Fitting an antibody to an acidic, partly hydrophobic site on a DUF433 protein

A surface that mixes acidic side chains with exposed hydrophobic ones asks a binder to satisfy charges and cover greasy patches within the same small footprint. This site on a bacterial DUF433 domain-containing protein posed that problem, with an arginine among its loops for good measure.

The target sequence: MKREQVINRDPEILGGTPVFDGTRVPVQTLIDYLKAGESVDDFLDGFPSVSREQAEAFLQLALNSALAEGDARTA

The starting antibody Fv: VH: QVQLKQSGPGLVQPSQSLSITCTVSGFSLSEAAVHWVRQSPGKGLEWLGVIMRSGKTKYNTPFTSRLSINKDNSKSQVFFKMNSLQSNDTAIYYCARDVPDNGKEDAYWGQGTLVTVSA VL: DILLTQSPVILSVSPGERVSFSCRASQSIHDYLHWYQQRTNGSPRLLIKYADELADGIPSRFSGSGSGTDFTLSINSVESEDIADYYCQQNLFGRLTFGAGTKLELK

Predicted structure:
């Protein structure tokens, strides 16, 4: 799943805050849930407009981005 | 049309249990959480807890030991039970469907149940 | 817990005046802030959802603004039927908190 299929930035939605595509739920909200000790399941239970596929794809994209940044630094 | 209708006793003896049934229509309990909130002159609006779509519950910390929320999706009913009531538990108790995350629907509250804890 | 601080405690205004209600969150809640009206002996009635969107059936004299931590509810021309208590409520993490309320009264 491509980034633009997972994350949307639209000036008309929360002033351009990154949201899960097709929703008004900030992607930061999933991160905040996890940092508070809640599970992905707990997040999806509370935010039905977000699909499991999107939430899991977002986490994979975050890992890939972190690894790509680390690779750039070491190259 | 979304509605939440409450039933249950209005007068409770000290140390007894409070039970309120919230019957919902216009939405499914498998698709929305139901919150419980009370209102008293001394504490204003106070969130008590929630039963999620999945049936998982979250309780406000002061109530964890004496609050139980359950539901029956097939009957469209949510059951609120609170044990060991004292005089400071006198309040109007509400069930509510909060504003959904889709941004397009409103919140809806039950009519409230006045609960008086007598001496 | 996310705390909501409403100010002032009481607003006294004349009919036709513009009035604003303040709600401040202890941390960013994006736009997950909703406004309620409660008239004497009434249940809470949703006015504004997600900081700035009118709920169904709410008169256009009501408006909301803000994001993050600072939020405002406004009535651009107060009517006698607007005499009530006003509460802000947040739901960012599925646990609700409410402000202590602002009472609107006529002079």

All structures and binding changes here came from computation, not experiment. Numbering runs sequentially along each chain, rather than following an antibody scheme.

At the start, heavy-chain M52, R53 and S54 surrounded target D45, while heavy-chain K56 and K58 formed salt bridges with target D42 and E38. Heavy-chain D101 hydrogen-bonded to target S49. The light chain covered target P26, Y33 and F47 and met target R24 with acidic side chains.

The first variant, light-chain E53I+L92Y, was predicted to bind better than the start and became the running best. The isoleucine gave up a salt bridge to target R24. The tyrosine packed against target T29 and D32 and hydrogen-bonded to both, where leucine had only grazed the surface. Since the replacements came together, neither could claim the gain alone.

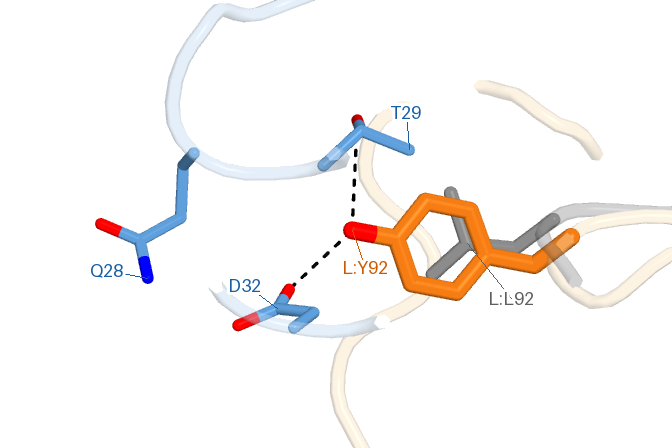
Light-chain L92Y beside target Q28, T29 and D32, with the old side chain gray, the new one orange and target residues blue. Dashes in these pictures mark polar contacts in a single prediction; a bond that most other predictions lack is treated as absent in the text.

With heavy-chain E31Y+D101G, predicted affinity was far lower. The aspartate in CDR-H3 had nestled against target V25, F47 and P48 while bonding to the side chain and backbone of target S49. Glycine kept only faint contact, and heavy-chain S54 lost its backbone bond to target D45. The tyrosine forfeited just a brush with target P48, making glycine the likelier cause.

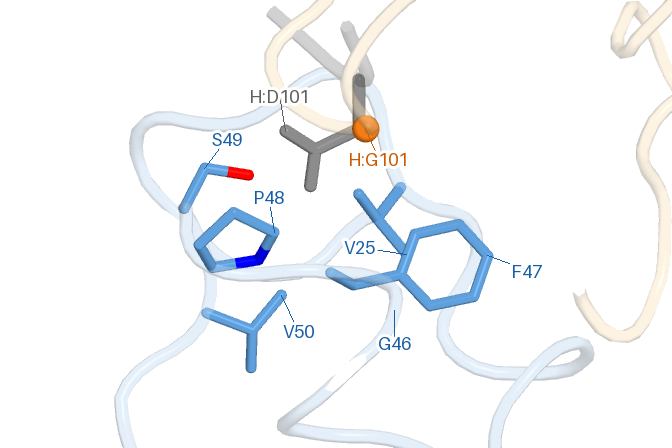
Heavy-chain D101G with target V25 and the stretch from G46 to V50.

Heavy-chain N102D left predicted affinity about the same. A negative charge near target R24 might seem attractive, but aspartate, like asparagine, only skimmed it and formed no salt bridge.

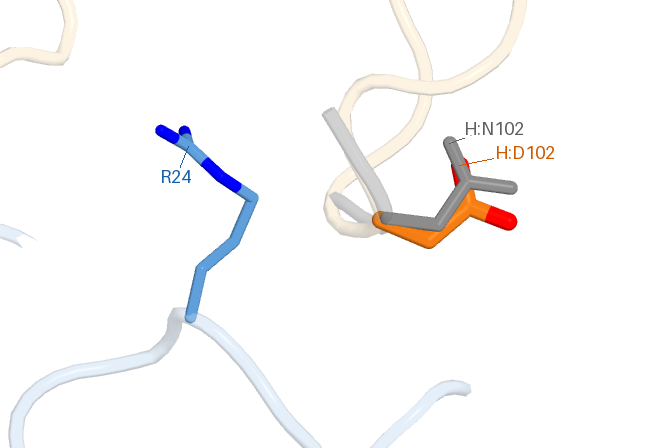
Heavy-chain N102D near target R24.

Heavy-chain E31D was expected to make little difference to binding. The shorter acid lost a glancing contact with target P48, suggesting that this fringe position contributed little.

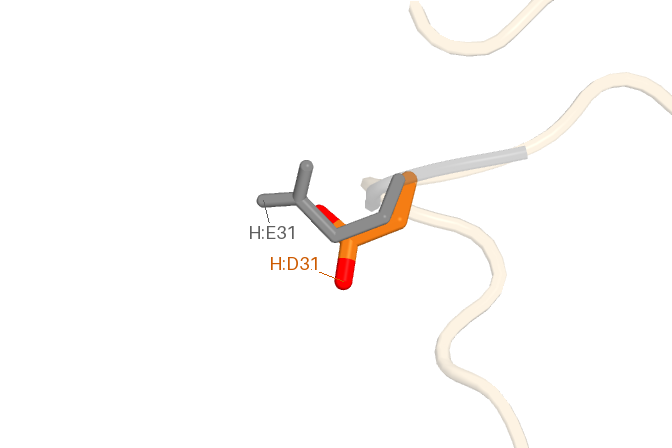
Heavy-chain E31D, with no target residue close enough to draw.

Light-chain Y92N was predicted to bind about as well as the running best. Asparagine abandoned the bonds and packing at target T29 and D32. Elsewhere, light-chain Y32 gained a bond to the backbone of target R24, while some packing on target F47 and P48 disappeared. Either these shifts balanced out, or the lost bonds were worth less than they looked.

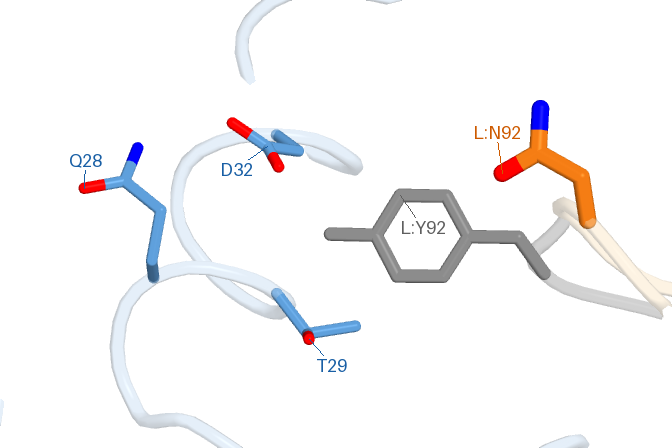
Light-chain Y92N beside target Q28, T29 and D32.

Predicted affinity was higher with light-chain Y32F, which joined the running best. Both rings lay against target P26 and F47, so the contacts alone did not explain the gain. Plausibly, this nonpolar patch suited a ring with no hydroxyl to pull away from water.

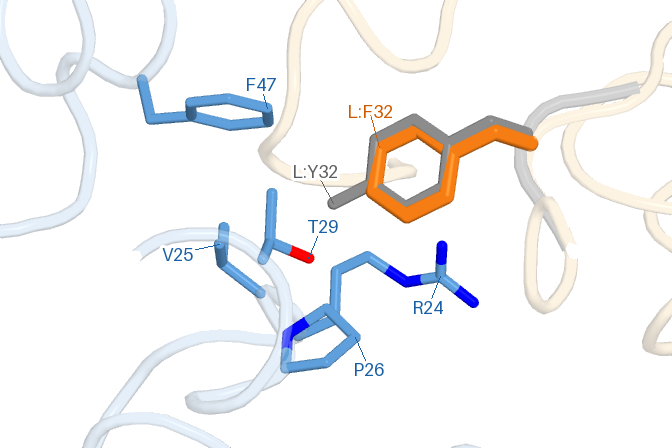
Light-chain Y32F among target R24, V25, P26, T29 and F47.

Heavy-chain N102D, tried on this new background, again left predicted binding essentially unchanged. The side chain still hardly reached target R24.

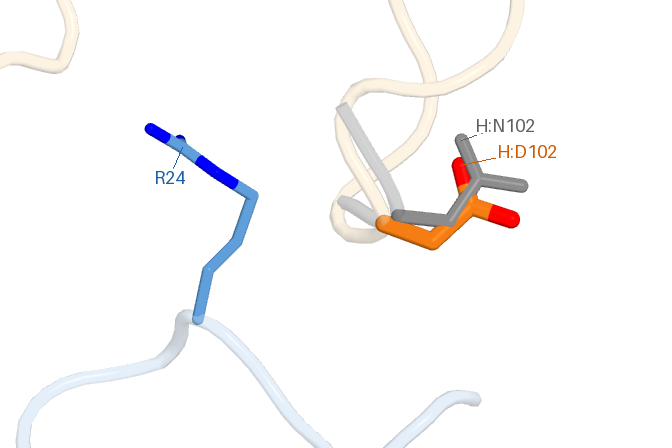
Heavy-chain N102D alongside target R24.

The reversion light-chain Y92L had no clear effect on predicted affinity, and tyrosine stayed. Leucine lost the bonds to target T29 and D32, but its backbone bonded to target Y33. Neighbors may also have compensated, as light-chain H30 bonded to target D32 and light-chain F32 met target T29. This hinted that light-chain E53I mattered in the first gain, although it was never tested alone.

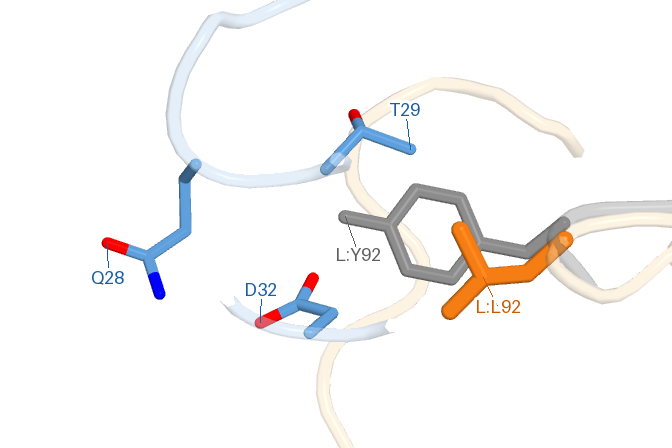
Light-chain Y92L beside target Q28, T29 and D32.

Heavy-chain N102P was predicted to bind far worse. Its own marginal contact merely moved from target R24 to S49, but heavy-chain D101 came away from target V25, and light-chain Y50 stopped packing on target R24. Proline restricts the backbone and probably distorted CDR-H3.

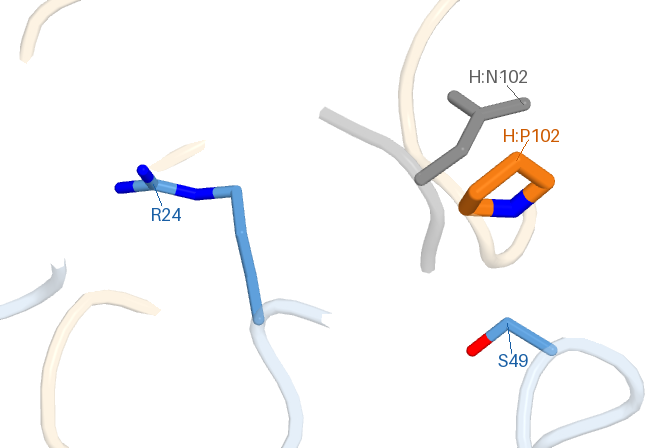
Heavy-chain N102P with target R24 and S49.

Heavy-chain R53Q+D101E was expected to reduce affinity sharply. Glutamine lost the arginine's hydrogen bonds to the backbone of target L44 and D45, and heavy-chain S54 lost its backbone bond to target D45. Glutamate preserved the bonds to target S49, though its extra length may have strained the fit. The contacts pointed toward the missing arginine without clearing the glutamate.

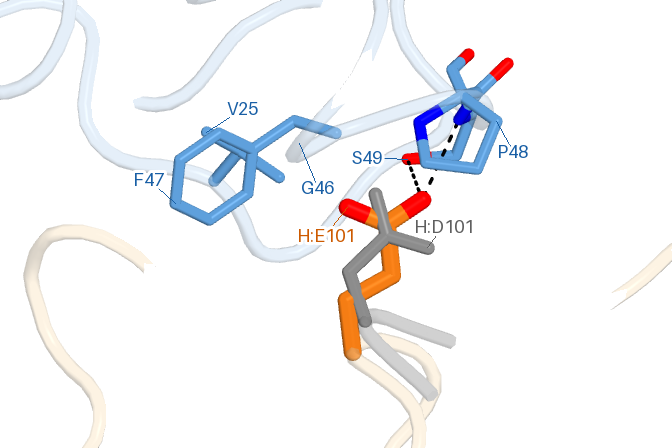
Heavy-chain D101E with target V25 and G46 through S49.

Combining replacements across the chains, heavy-chain M52L + light-chain F93W lowered predicted affinity. Leucine still rested on target D45, and tryptophan still covered target D32, Y33 and A36. However, the phenylalanine's backbone bond to target Y33 was gone, as was the packing of light-chain Y92 on target D32. The larger ring may have crowded CDR-L3, but leucine could have shared the blame.

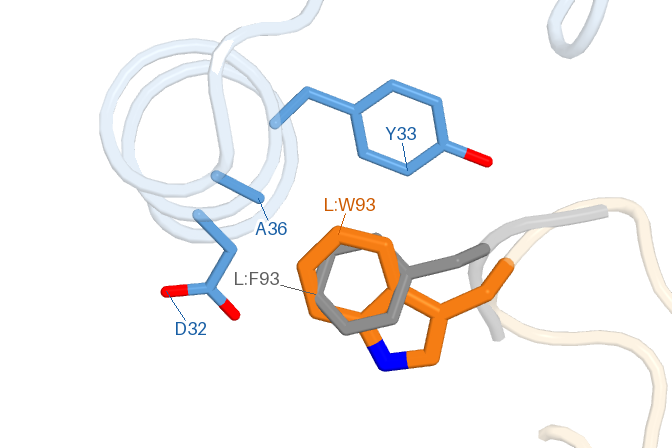
Light-chain F93W against target D32, Y33 and A36.

For heavy-chain D101I alone, predicted affinity was much lower. Isoleucine maintained packing on target V25 and F47 and even added a backbone bond to target R24, but lost the hydrogen bonds to target S49. Hydrophobic contact apparently could not substitute for that polar anchor.

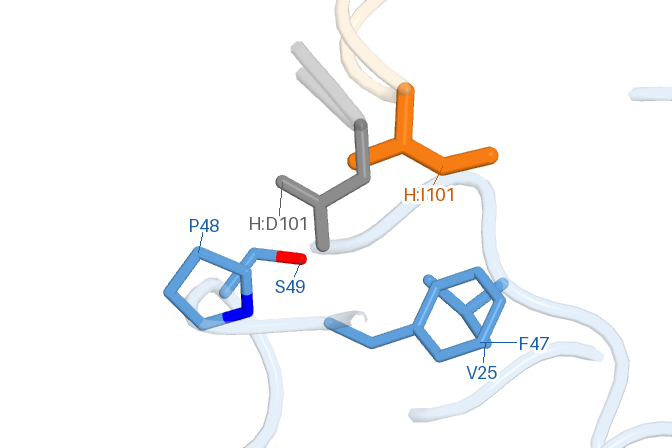
Heavy-chain D101I with target V25, F47, P48 and S49.

Light-chain F93Y came out level with the running best in predicted binding. Tyrosine retained the packing on target D32 and Y33 and the backbone bond to the latter, while losing its packing on target A36. Its hydroxyl found no target partner.

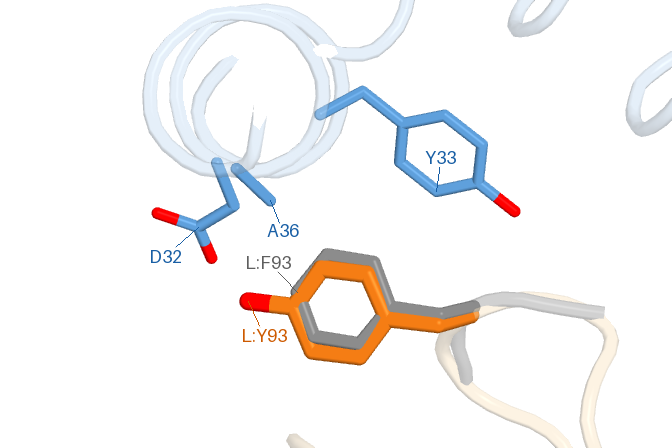
Light-chain F93Y against target D32, Y33 and A36.

Heavy-chain N102Q was predicted to bind worse. Where asparagine had scarcely touched the target, glutamine packed on target T23 and S49 and bonded to target S49 and the R24 backbone. Yet, as with proline, heavy-chain D101 lost target V25 and light-chain Y50 lost target R24. The new contacts seemingly displaced more valuable ones.

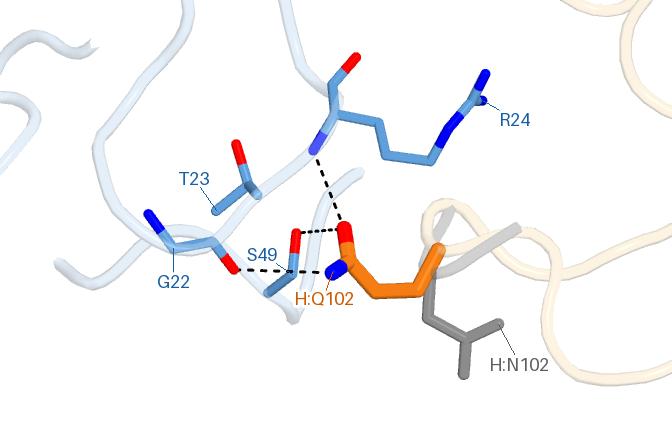
Heavy-chain N102Q among target G22, T23, R24 and S49.

With heavy-chain N102T + light-chain Y92M, predicted affinity barely moved. Threonine remained at the edge of target R24. Methionine leaned on target D32 without the tyrosine's hydrogen bonds, while light-chain H30 and F32 again picked up target D32 and T29, perhaps covering the loss.

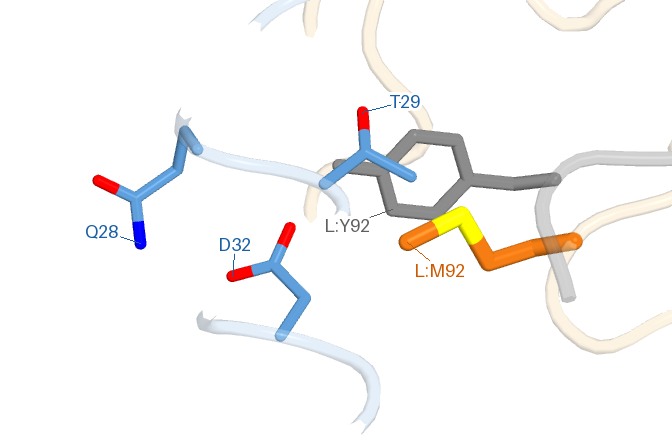
Light-chain Y92M beside target Q28, T29 and D32.

Light-chain G94K was expected to enhance affinity and was carried into the running best. Glycine had only brushed target Y33, whereas lysine reached target G46 and F47. No salt bridge appeared, so the benefit probably came from its long hydrocarbon stem covering unused surface, perhaps helped by the site's overall negative charge.

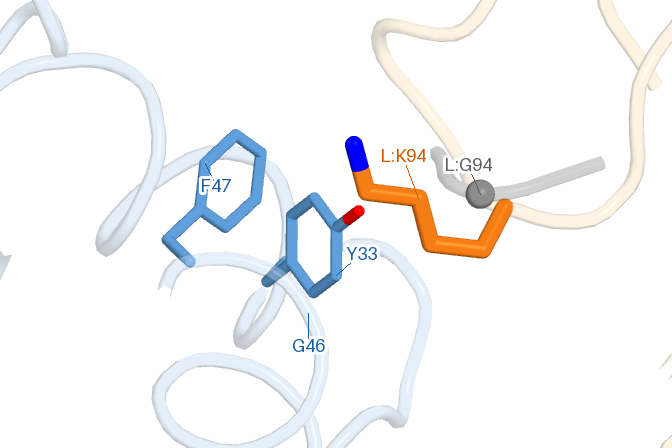
Light-chain G94K with target Y33, G46 and F47.

Heavy-chain K56Y left predicted binding about where it was and was not kept. Tyrosine traded the salt bridge to target D42 for slight contact with target D42 and D45, suggesting that the bridge was dispensable.

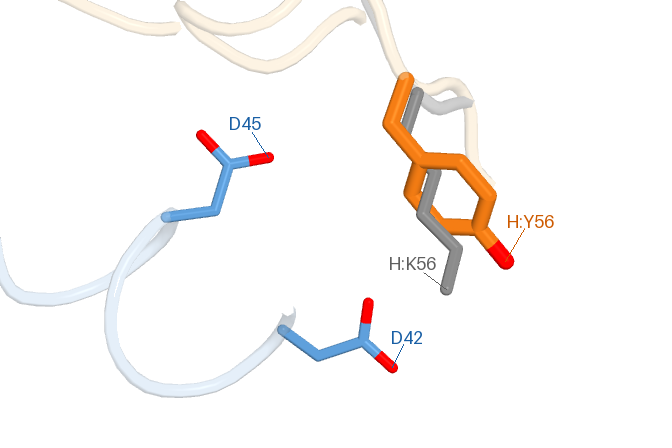
Heavy-chain K56Y near target D42 and D45.

The overall best design therefore carried light-chain Y32F+E53I+L92Y+G94K and an unchanged heavy chain. It was predicted to bind far better than the start, with a confidently modelled interface.

Its sequence: VH: QVQLKQSGPGLVQPSQSLSITCTVSGFSLSEAAVHWVRQSPGKGLEWLGVIMRSGKTKYNTPFTSRLSINKDNSKSQVFFKMNSLQSNDTAIYYCARDVPDNGKEDAYWGQGTLVTVSA VL: DILLTQSPVILSVSPGERVSFSCRASQSIHDFLHWYQQRTNGSPRLLIKYADILADGIPSRFSGSGSGTDFTLSINSVESEDIADYYCQQNYFKRLTFGAGTKLELK

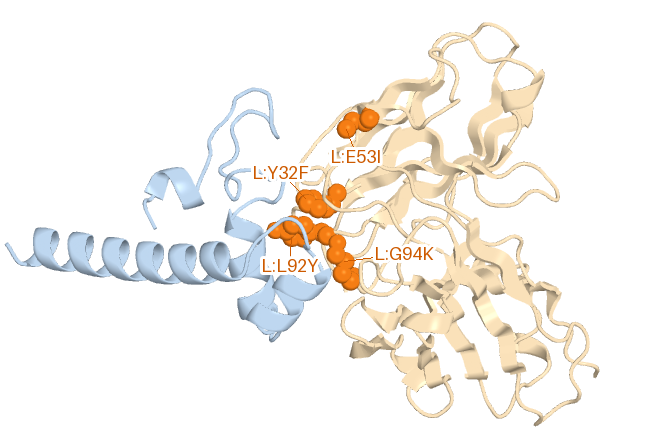
The final complex, with the target pale blue, the binder pale orange and side chains that differ from the start as orange spheres.

For this target, the predictions favored keeping the heavy chain's polar anchors. The clearest was the short acid of heavy-chain D101 at target S49. Heavy-chain R53 and S54 around target D45 probably formed another, though neither was changed alone. Heavy-chain position 102 accepted compact polar residues, namely asparagine, aspartate or threonine, that left neighboring contacts undisturbed.

On the light chain, the predictions favored covering the patch around target F47 with phenylalanine at position 32 and lysine at 94. Light-chain position 93 accepted phenylalanine or tyrosine, 92 tolerated varied chemistry, and 53 did not appear to need its salt bridge. The choices to avoid were replacing heavy-chain D101, putting proline or glutamine at heavy-chain 102 and, less certainly, removing heavy-chain R53 or combining heavy-chain M52L with light-chain F93W.